Client: The target is an Nnf1-domain-containing protein from Omphalotaceae: MFNQSGSRRWEHFQTGLQLAVQKTARKWTYEDFKECFPLYAEEQGDNASATFNTISEYIERQALSDLEKILERYNLRENIDMLHDIVTQAKERQKAGIEPGNDTWREDLDTRSAICARTVPVLEEEAKKLRESLAALEASNSEMENEIRANVQAADDADACSLLLFKQLHGILDEWKNVSPEIEEWSITASEKSHSRIET

The starting minibinder is: MSFLFFFFDYFDFRSYFELVVDVLEELEERMFGRFGFAFSKGSDGGGHPEGIIRLLRRVFDPSDFEEVLDEFFDV

Predicted structure:
Amino acid sequence: MFNQSGSRRWEHFQTGLQLAVQKTARKWTYEDFKECFPLYAEEQGDNASATFNTISEYIERQALSDLEKILERYNLRENIDMLHDIVTQAKERQKAGIEPGNDTWREDLDTRSAICARTVPVLEEEAKKLRESLAALEASNSEMENEIRANVQAADDADACSLLLFKQLHGILDEWKNVSPEIEEWSITASEKSHSRIET
Amino acid sequence: MSFLFFFFDYFDFRSYFELVVDVLEELEERMFGRFGFAFSKGSDGGGHPEGIIRLLRRVFDPSDFEEVLDEFFDV
């Protein structure tokens, strides 16, 4: 939870980013969950909805916590507050130096239009670079996810194989223990027999 | 706004824009990791990897963060 006061620009950025994080974390539905975990949903029935809500709330909570840490790590409030002060001072100086009049207003609009024409392409190019970087990261993460999925499957197969081997080993050891007690009974003069109730 | 003052504001916007882009990139990496971690723990229950990957591709839409950039510069 962000607990800071700051400029209006900072508050808009913080709020907008929180909303974007919440939107992303909430973009999936229970139907999406059932598609991702069909065996779990079938096995758990009505309880699967509670699990979905728990996972979705976990993701959102952790993402908002990560956002708070990232904003603090980059000192973003301070930097955005400084930006806001610079822009505000520049706007006030412009207004103080501008005579009220149509020509003054038209000149400011022309200057603003020319500045926007230069600024907008720069901002659009940086946004394009962001989209390209995110797409490349998504592609790299997709490749890593395929590798992780294959490794998880191999690990699950190995775990299943290990469990089967342990069950076989326990079975062999149990057979061996049954022979061993019989052998020990032969070596003991008192002929008391062990009775096992495991056979059912 | 004078051209000199606007040029100064433009140069400052570029510096702060790059900072904001760095923040958005790290945030998306962290969020992707949070989904991956949560789904990895859920996959102990028999998750469907291709379904999970298709969902993550849909969930992480770069346009959702484009609105944040627009609002950031709308002041």
């Amino acid at each position: 939870m962000f607990n800071q006061s700051g400029s209006r620009r900072w508050e808009h950025f913080q709020t907008g980013l929180q909303l974007a994080v919440q939107k992303t974390a909430r973009k999936w539905t229970y139907e999406d969950f059932k598609e991702c975990f069909p065996l779990y949903a079938e096995e758990q029935g009505d309880n699967a909805s509670a699990t979905f809500n728990t996972i979705s709330e976990y993701i959102e909570r952790q993402a908002l916590s990560d956002l708070e840490k990232i904003l603090e790590r980059y000192n973003l409030r301070e930097n955005i507050d400084m930006l806001h002060d610079i822009v505000t001072q520049a706007k006030e100086r412009q207004k103080a130096g501008i005579e009220p009049g149509n020509d003054t207003w038209r000149e400011d609009l022309d200057t603003r239009s020319a500045i926007c024409a230069r600024t907008v392409p720069v901002l659009e190019e940086e946004a394009k670079k962001l989209r390209e970087s995110l797409a490349a990261l998504e592609a790299s993460n997709s490749e890593m996810e395929n590798e992780i999925r294959a490794n998880v499957q191999a690990a699950d197969d190995a775990d299943a194989c290990s469990l089967l081997l342990f069950k076989q080993l326990h079975g062999i050891l149990d057979e061996w223990k049954n022979v061993s007690p019989e052998i020990e009974e032969w070596s003991i003069t008192a002929s008391e027999k062990s009775h096992s109730r495991i056979e059912t | 706004m004078s051209f000199l003052f606007f040029f100064f504001d433009y140069f400052d916007f570029r510096s702060y824009f790059e900072l904001v882009v760095d923040v958005l990139e790290e945030l998306e990496e962290r969020m992707f990791g949070r989904f991956g971690f949560a789904f990895s723990k859920g996959s102990d229950g028999g998750g469907h990897p291709e379904g999970i990957i298709r969902l993550l591709r849909r969930v992480f839409d770069p346009s959702d963060f484009e609105e944040v950039l627009d609002e950031f510069f709308d002041v």

Consultant: All structures and binding changes here are a computational model's predictions, not measurements.

Client: The first round makes the binder swaps D22→N and L27→R. What happens?

Consultant: D22 grazes target Y74, while L27 nestles among target L17, V21, L67 and I70. The variant comes out far behind in the prediction, with no reliable pose. Arginine probably suits that greasy patch poorly. The starting design remains the template, our running best.

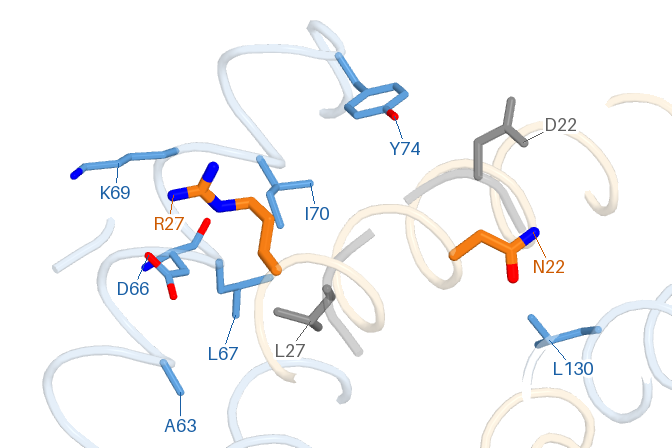
L27→R and D22→N near target L67, I70 and Y74, with old side chains gray, new ones orange and target residues blue. These views use one predicted model apiece and draw its polar contacts as dashes; the text follows the consensus of the predictions, so the two can differ.

Client: What about R34→V, F65→N and V75→E?

Consultant: R34 pairs with target D66, F65 covers target L17 and A20, and V75 meets target R9 and K91. This is far inferior by the score. V34 reaches target I59 but forfeits the salt bridge, and N65 and E75 hold nothing steadily. Any of these losses could matter.

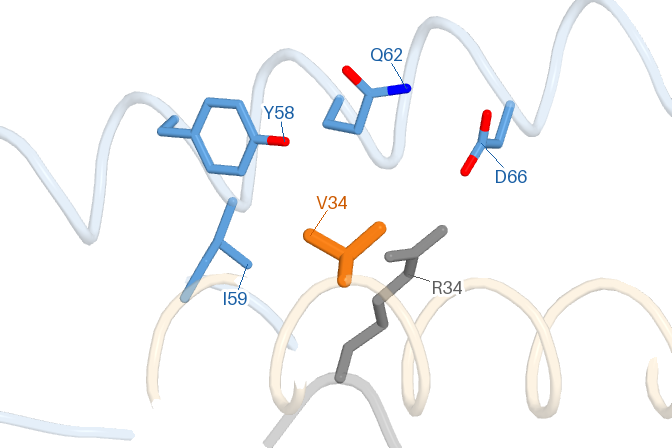
R34→V beside target I59, Q62 and D66.

Client: And F8→Y, F39→D and V75→I?

Consultant: F8 brushes target I86, F39 lies against target W28 and F37, and V75 rests on target R9. The design falls far behind, without a dependable pose. I suspect the charge placed against two aromatic rings.

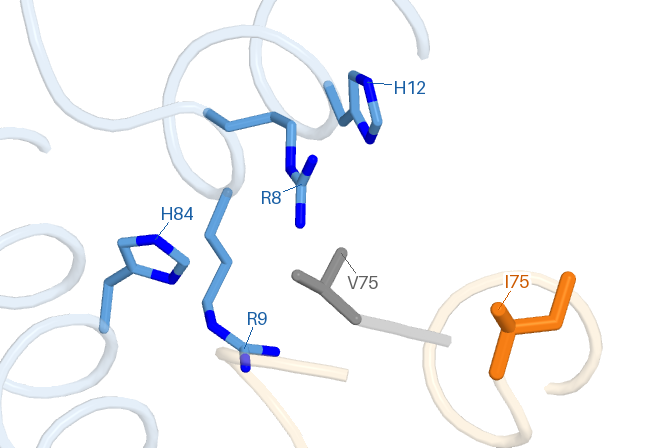
V75→I, overlaid on the earlier pose, near target R9 and H84.

Client: How do E29→Y, R30→Y and V68→N fare?

Consultant: E29 has no stable partner, R30 touches target D66 near the like-charged R73, and V68 contacts target F13 and L17. They come out behind. Y29 finds target M144, Y30 adds target I70, and N68 hydrogen-bonds to target G16's backbone. Losing valine's nonpolar packing may outweigh those gains.

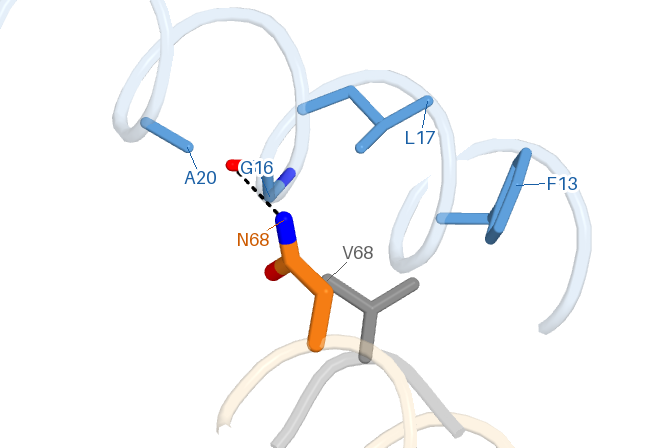
V68→N among target F13, G16 and L17.

Client: What do E28→K and F73→L do?

Consultant: E28 makes no lasting contact, and F73 skims target R9. By the score, the pair is much inferior. The binder shifts, with K28 reaching target W176 and L73 target F166 and L169. Binder L24 and L27 both leave target L17, possibly a costly trade.

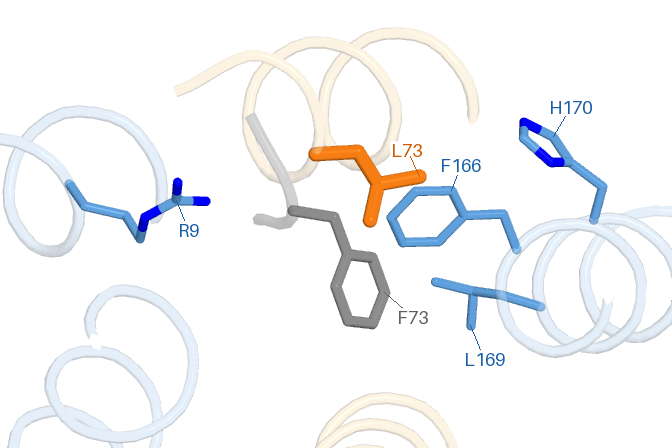
F73→L with target R9, F166 and L169.

Client: Suppose we take F32→E, A38→K and F72→L?

Consultant: F32 lacks a steady partner, A38 touches target I59, and F72 sits against target R9, F13, I80 and L83. The prediction puts this far behind and yields no trustworthy pose. Lysine might crowd alanine's small space, but no swap is isolated.

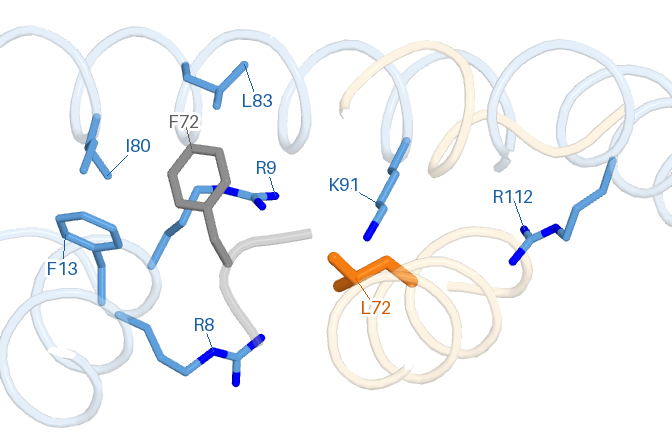
F72→L, overlaid on the earlier pose, near target R9, F13, I80 and L83.

Client: What of F6→L and E66→W?

Consultant: Neither original residue consistently touches the target. The variant is inferior by the score. The replacements don't engage either, so local contacts can't explain it, though the shifted binder loses packing on target L17 and L83.

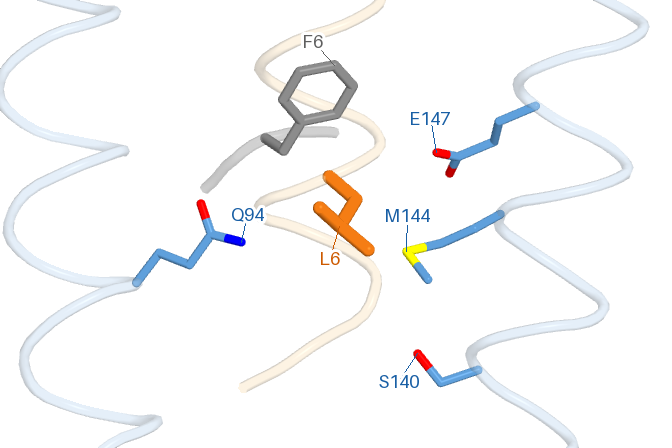
F6→L with target Q94, S140 and M144.

Client: How about V59→L and V68→W?

Consultant: V59 rests on target T24, and V68 on target F13 and L17. This round lands far behind, with no convincing pose. Tryptophan is plausibly too bulky for valine's place.

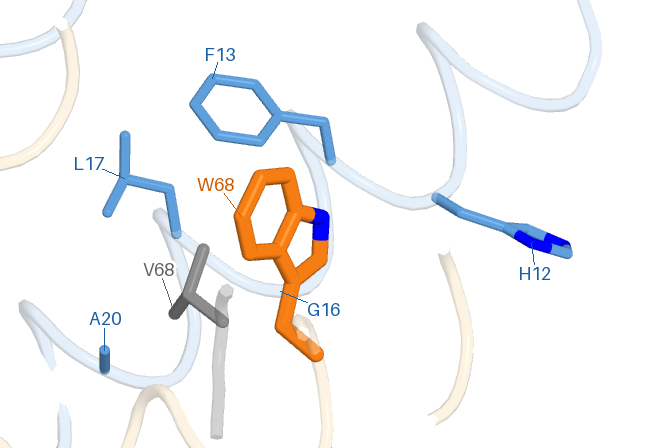
V68→W, overlaid on the earlier pose, near target F13, G16 and L17.

Client: And D9→M with R58→D?

Consultant: D9 grazes target A90, and R58 forms a salt bridge with target D32. The result is far inferior by the score. M9 has no regular contact and D58 only brushes target K27. Reversing the charge removes the bridge and may repel target D32.

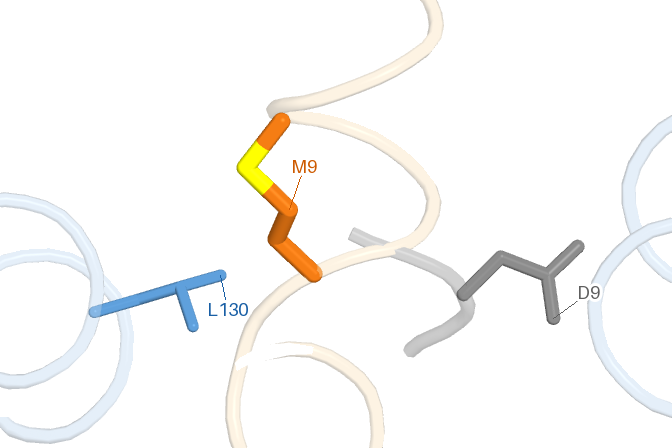
D9→M with target L130.

Client: What follows from L24→I and V68→K?

Consultant: Both old residues touch target L17, and V68 also meets target F13. The design comes out behind. I24 scarcely reaches target L17, while K68 lies on target G16. A looser fit over that hydrophobic patch is again a likely cause.

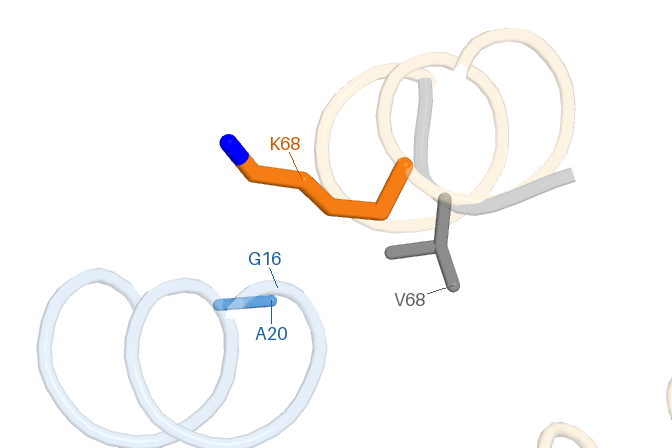
V68→K beside target G16 and A20.

Client: How do F8→P and G51→A compare?

Consultant: F8 only brushes target I86, as G51 does target C36. The pair comes out ahead in the prediction and becomes the template. P8 and A51 now pack against those same partners. Binder F6 gains target A90 and R93, and F7 gains target I86, although packing on target R9 is lost. Proline may organize the loop, and alanine may steady the second helix while filling a gap; their shares can't be separated.

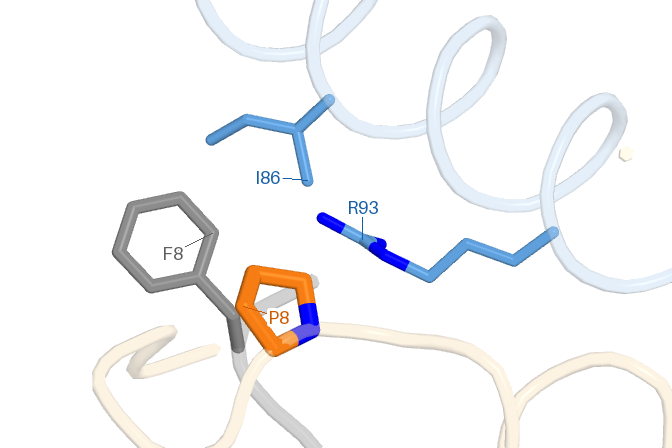
F8→P near target I86 and R93.

Client: On that template, what about F5→Y and E66→A?

Consultant: Neither F5 nor E66 has a stable target partner. The prediction is about level, so the template stays. Y5 reaches target P100 and R106, while A66 remains unengaged. That peripheral contact apparently adds little.

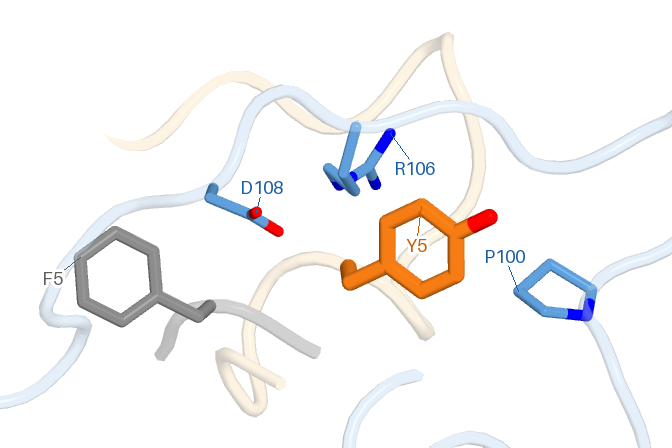
F5→Y beside target P100 and R106.

Client: And F5→R with F6→W?

Consultant: F5 is unengaged, while F6 lies along target A90, R93 and Q94. The score hardly moves, and neither swap is kept. W6 retains those contacts and adds target P100, which R5 grazes. The site seems to accept either aromatic.

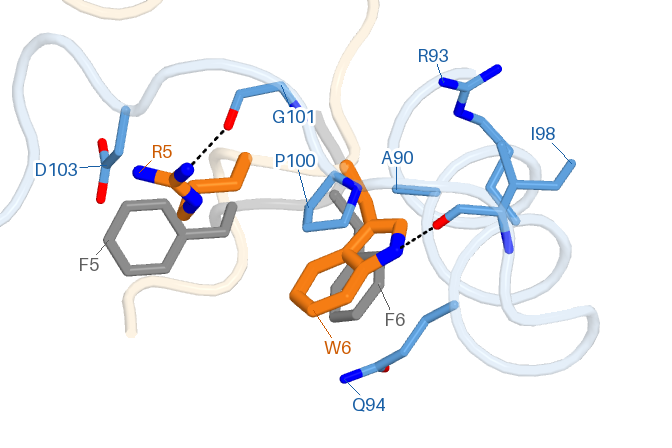
F6→W and F5→R near target A90, R93, Q94 and P100.

Client: What happens with G42→V, V59→I and F72→L?

Consultant: G42 skims target F37, V59 touches target T24, and F72 packs against target F13, I80 and L83. This is superior by the score, and all three swaps enter the template. V42 settles among target F33, F37, Y40 and I55, and I59 adds target W28. L72 trades packing on target L83 for R9, keeping its backbone hydrogen bond. Filling the aromatic hollow with valine is an appealing but unproven explanation. F72→L also appears in a round that falls far behind, suggesting its companions there, or the older template, are responsible.

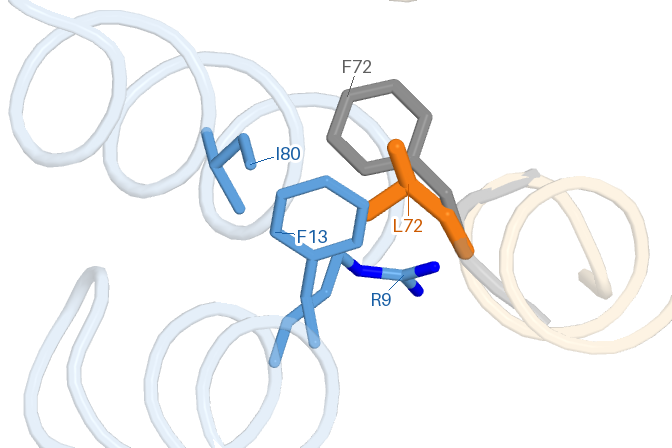
F72→L against target R9, F13 and I80.

Client: What about Y16→I, F37→R and E50→R?

Consultant: Y16 touches target N79 and L83, binder F37 meets target Y58, and E50 has no steady partner. It is roughly a tie, leaving the template unchanged. I16 keeps only target N79, and neither arginine engages. Gains elsewhere, such as binder F13 on target L83, may compensate.

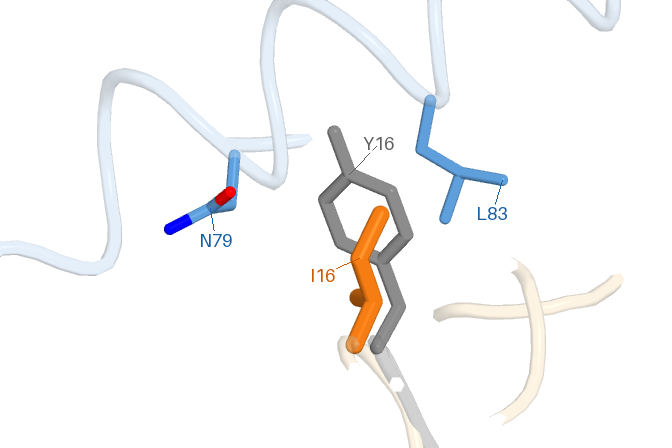
Y16→I beside target N79 and L83.

Client: How do F32→R and H48→N fare?

Consultant: F32 holds nothing steadily, while H48 packs against target C36 and shares a backbone-to-backbone hydrogen bond with it. The variant draws about even and isn't adopted. R32 stays unengaged and N48 preserves both interactions, probably because a backbone bond needs no particular side chain.

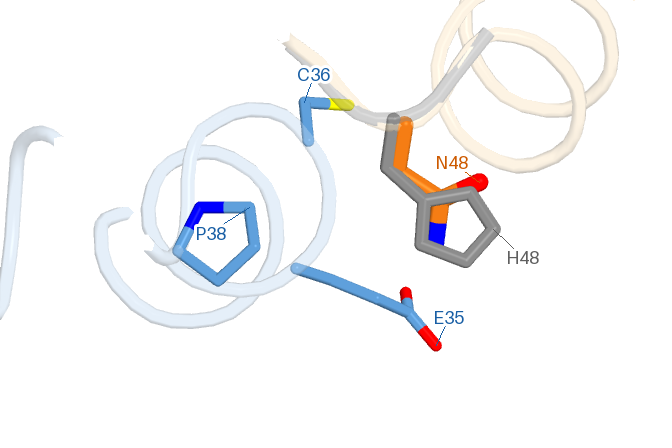
H48→N near target E35, C36 and P38.

Client: And F11→S, R30→K and R58→H?

Consultant: F11 covers target L83 and I86, R30 touches target D66, and R58 bonds with target K27 and D32. The prediction shows little difference, so the template stands. S11 loses its contacts, K30 keeps target D66 without the nearby charge of target R73, and H58 retains target K27 but no salt bridge. Reduced repulsion may offset the losses. The bridge looks dispensable here, so its loss alone may not explain the R58→D round.

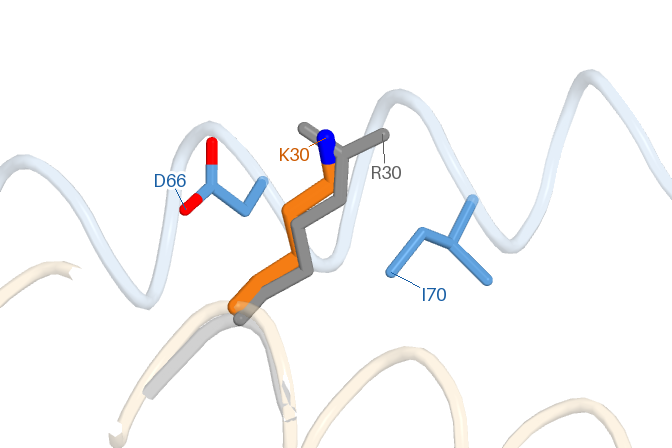
R30→K beside target D66 and I70.

Client: Which design is best overall?

Consultant: It carries F8→P, G42→V, G51→A, V59→I and F72→L, and comes out far ahead of the start, with a confidently predicted interface: MSFLFFFPDYFDFRSYFELVVDVLEELEERMFGRFGFAFSKVSDGGGHPEAIIRLLRRIFDPSDFEEVLDELFDV

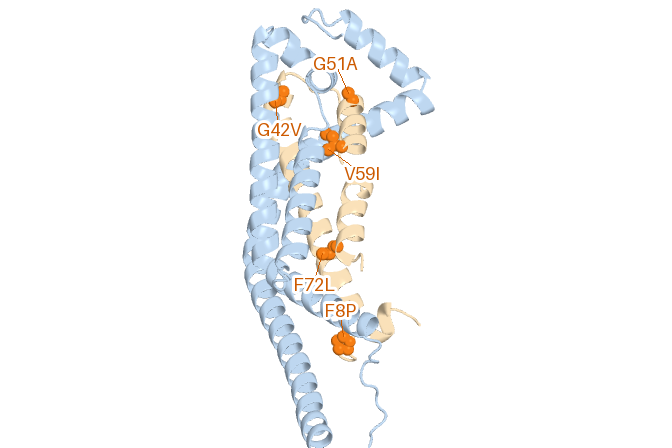
The final complex, with the target pale blue, the binder pale orange and side chains changed from the start as orange spheres.

Client: So what does this target want from a binder?

Consultant: The predictions favor a long hydrophobic face on the first helix: L24 and L27 on target L17, F39 on target W28 and F37, and V42 in the neighboring aromatic hollow. Binder E26 and R34 flank it with salt bridges to target R73 and D66.

Elsewhere they favor modest nonpolar side chains: P8 on target I86, A51 on target C36, I59 on target T24 and W28, and V68 and L72 on target F13. Aromatics serve at binder positions 6 and 65, while positions 5, 16, 30 and 48 appear tolerant.

They disfavor charge at binder positions 27 and 39, an acid at 58, polar or very bulky residues at 68, and shifts that uncover target L17. Because the swaps come in groups, each single-position preference remains an inference.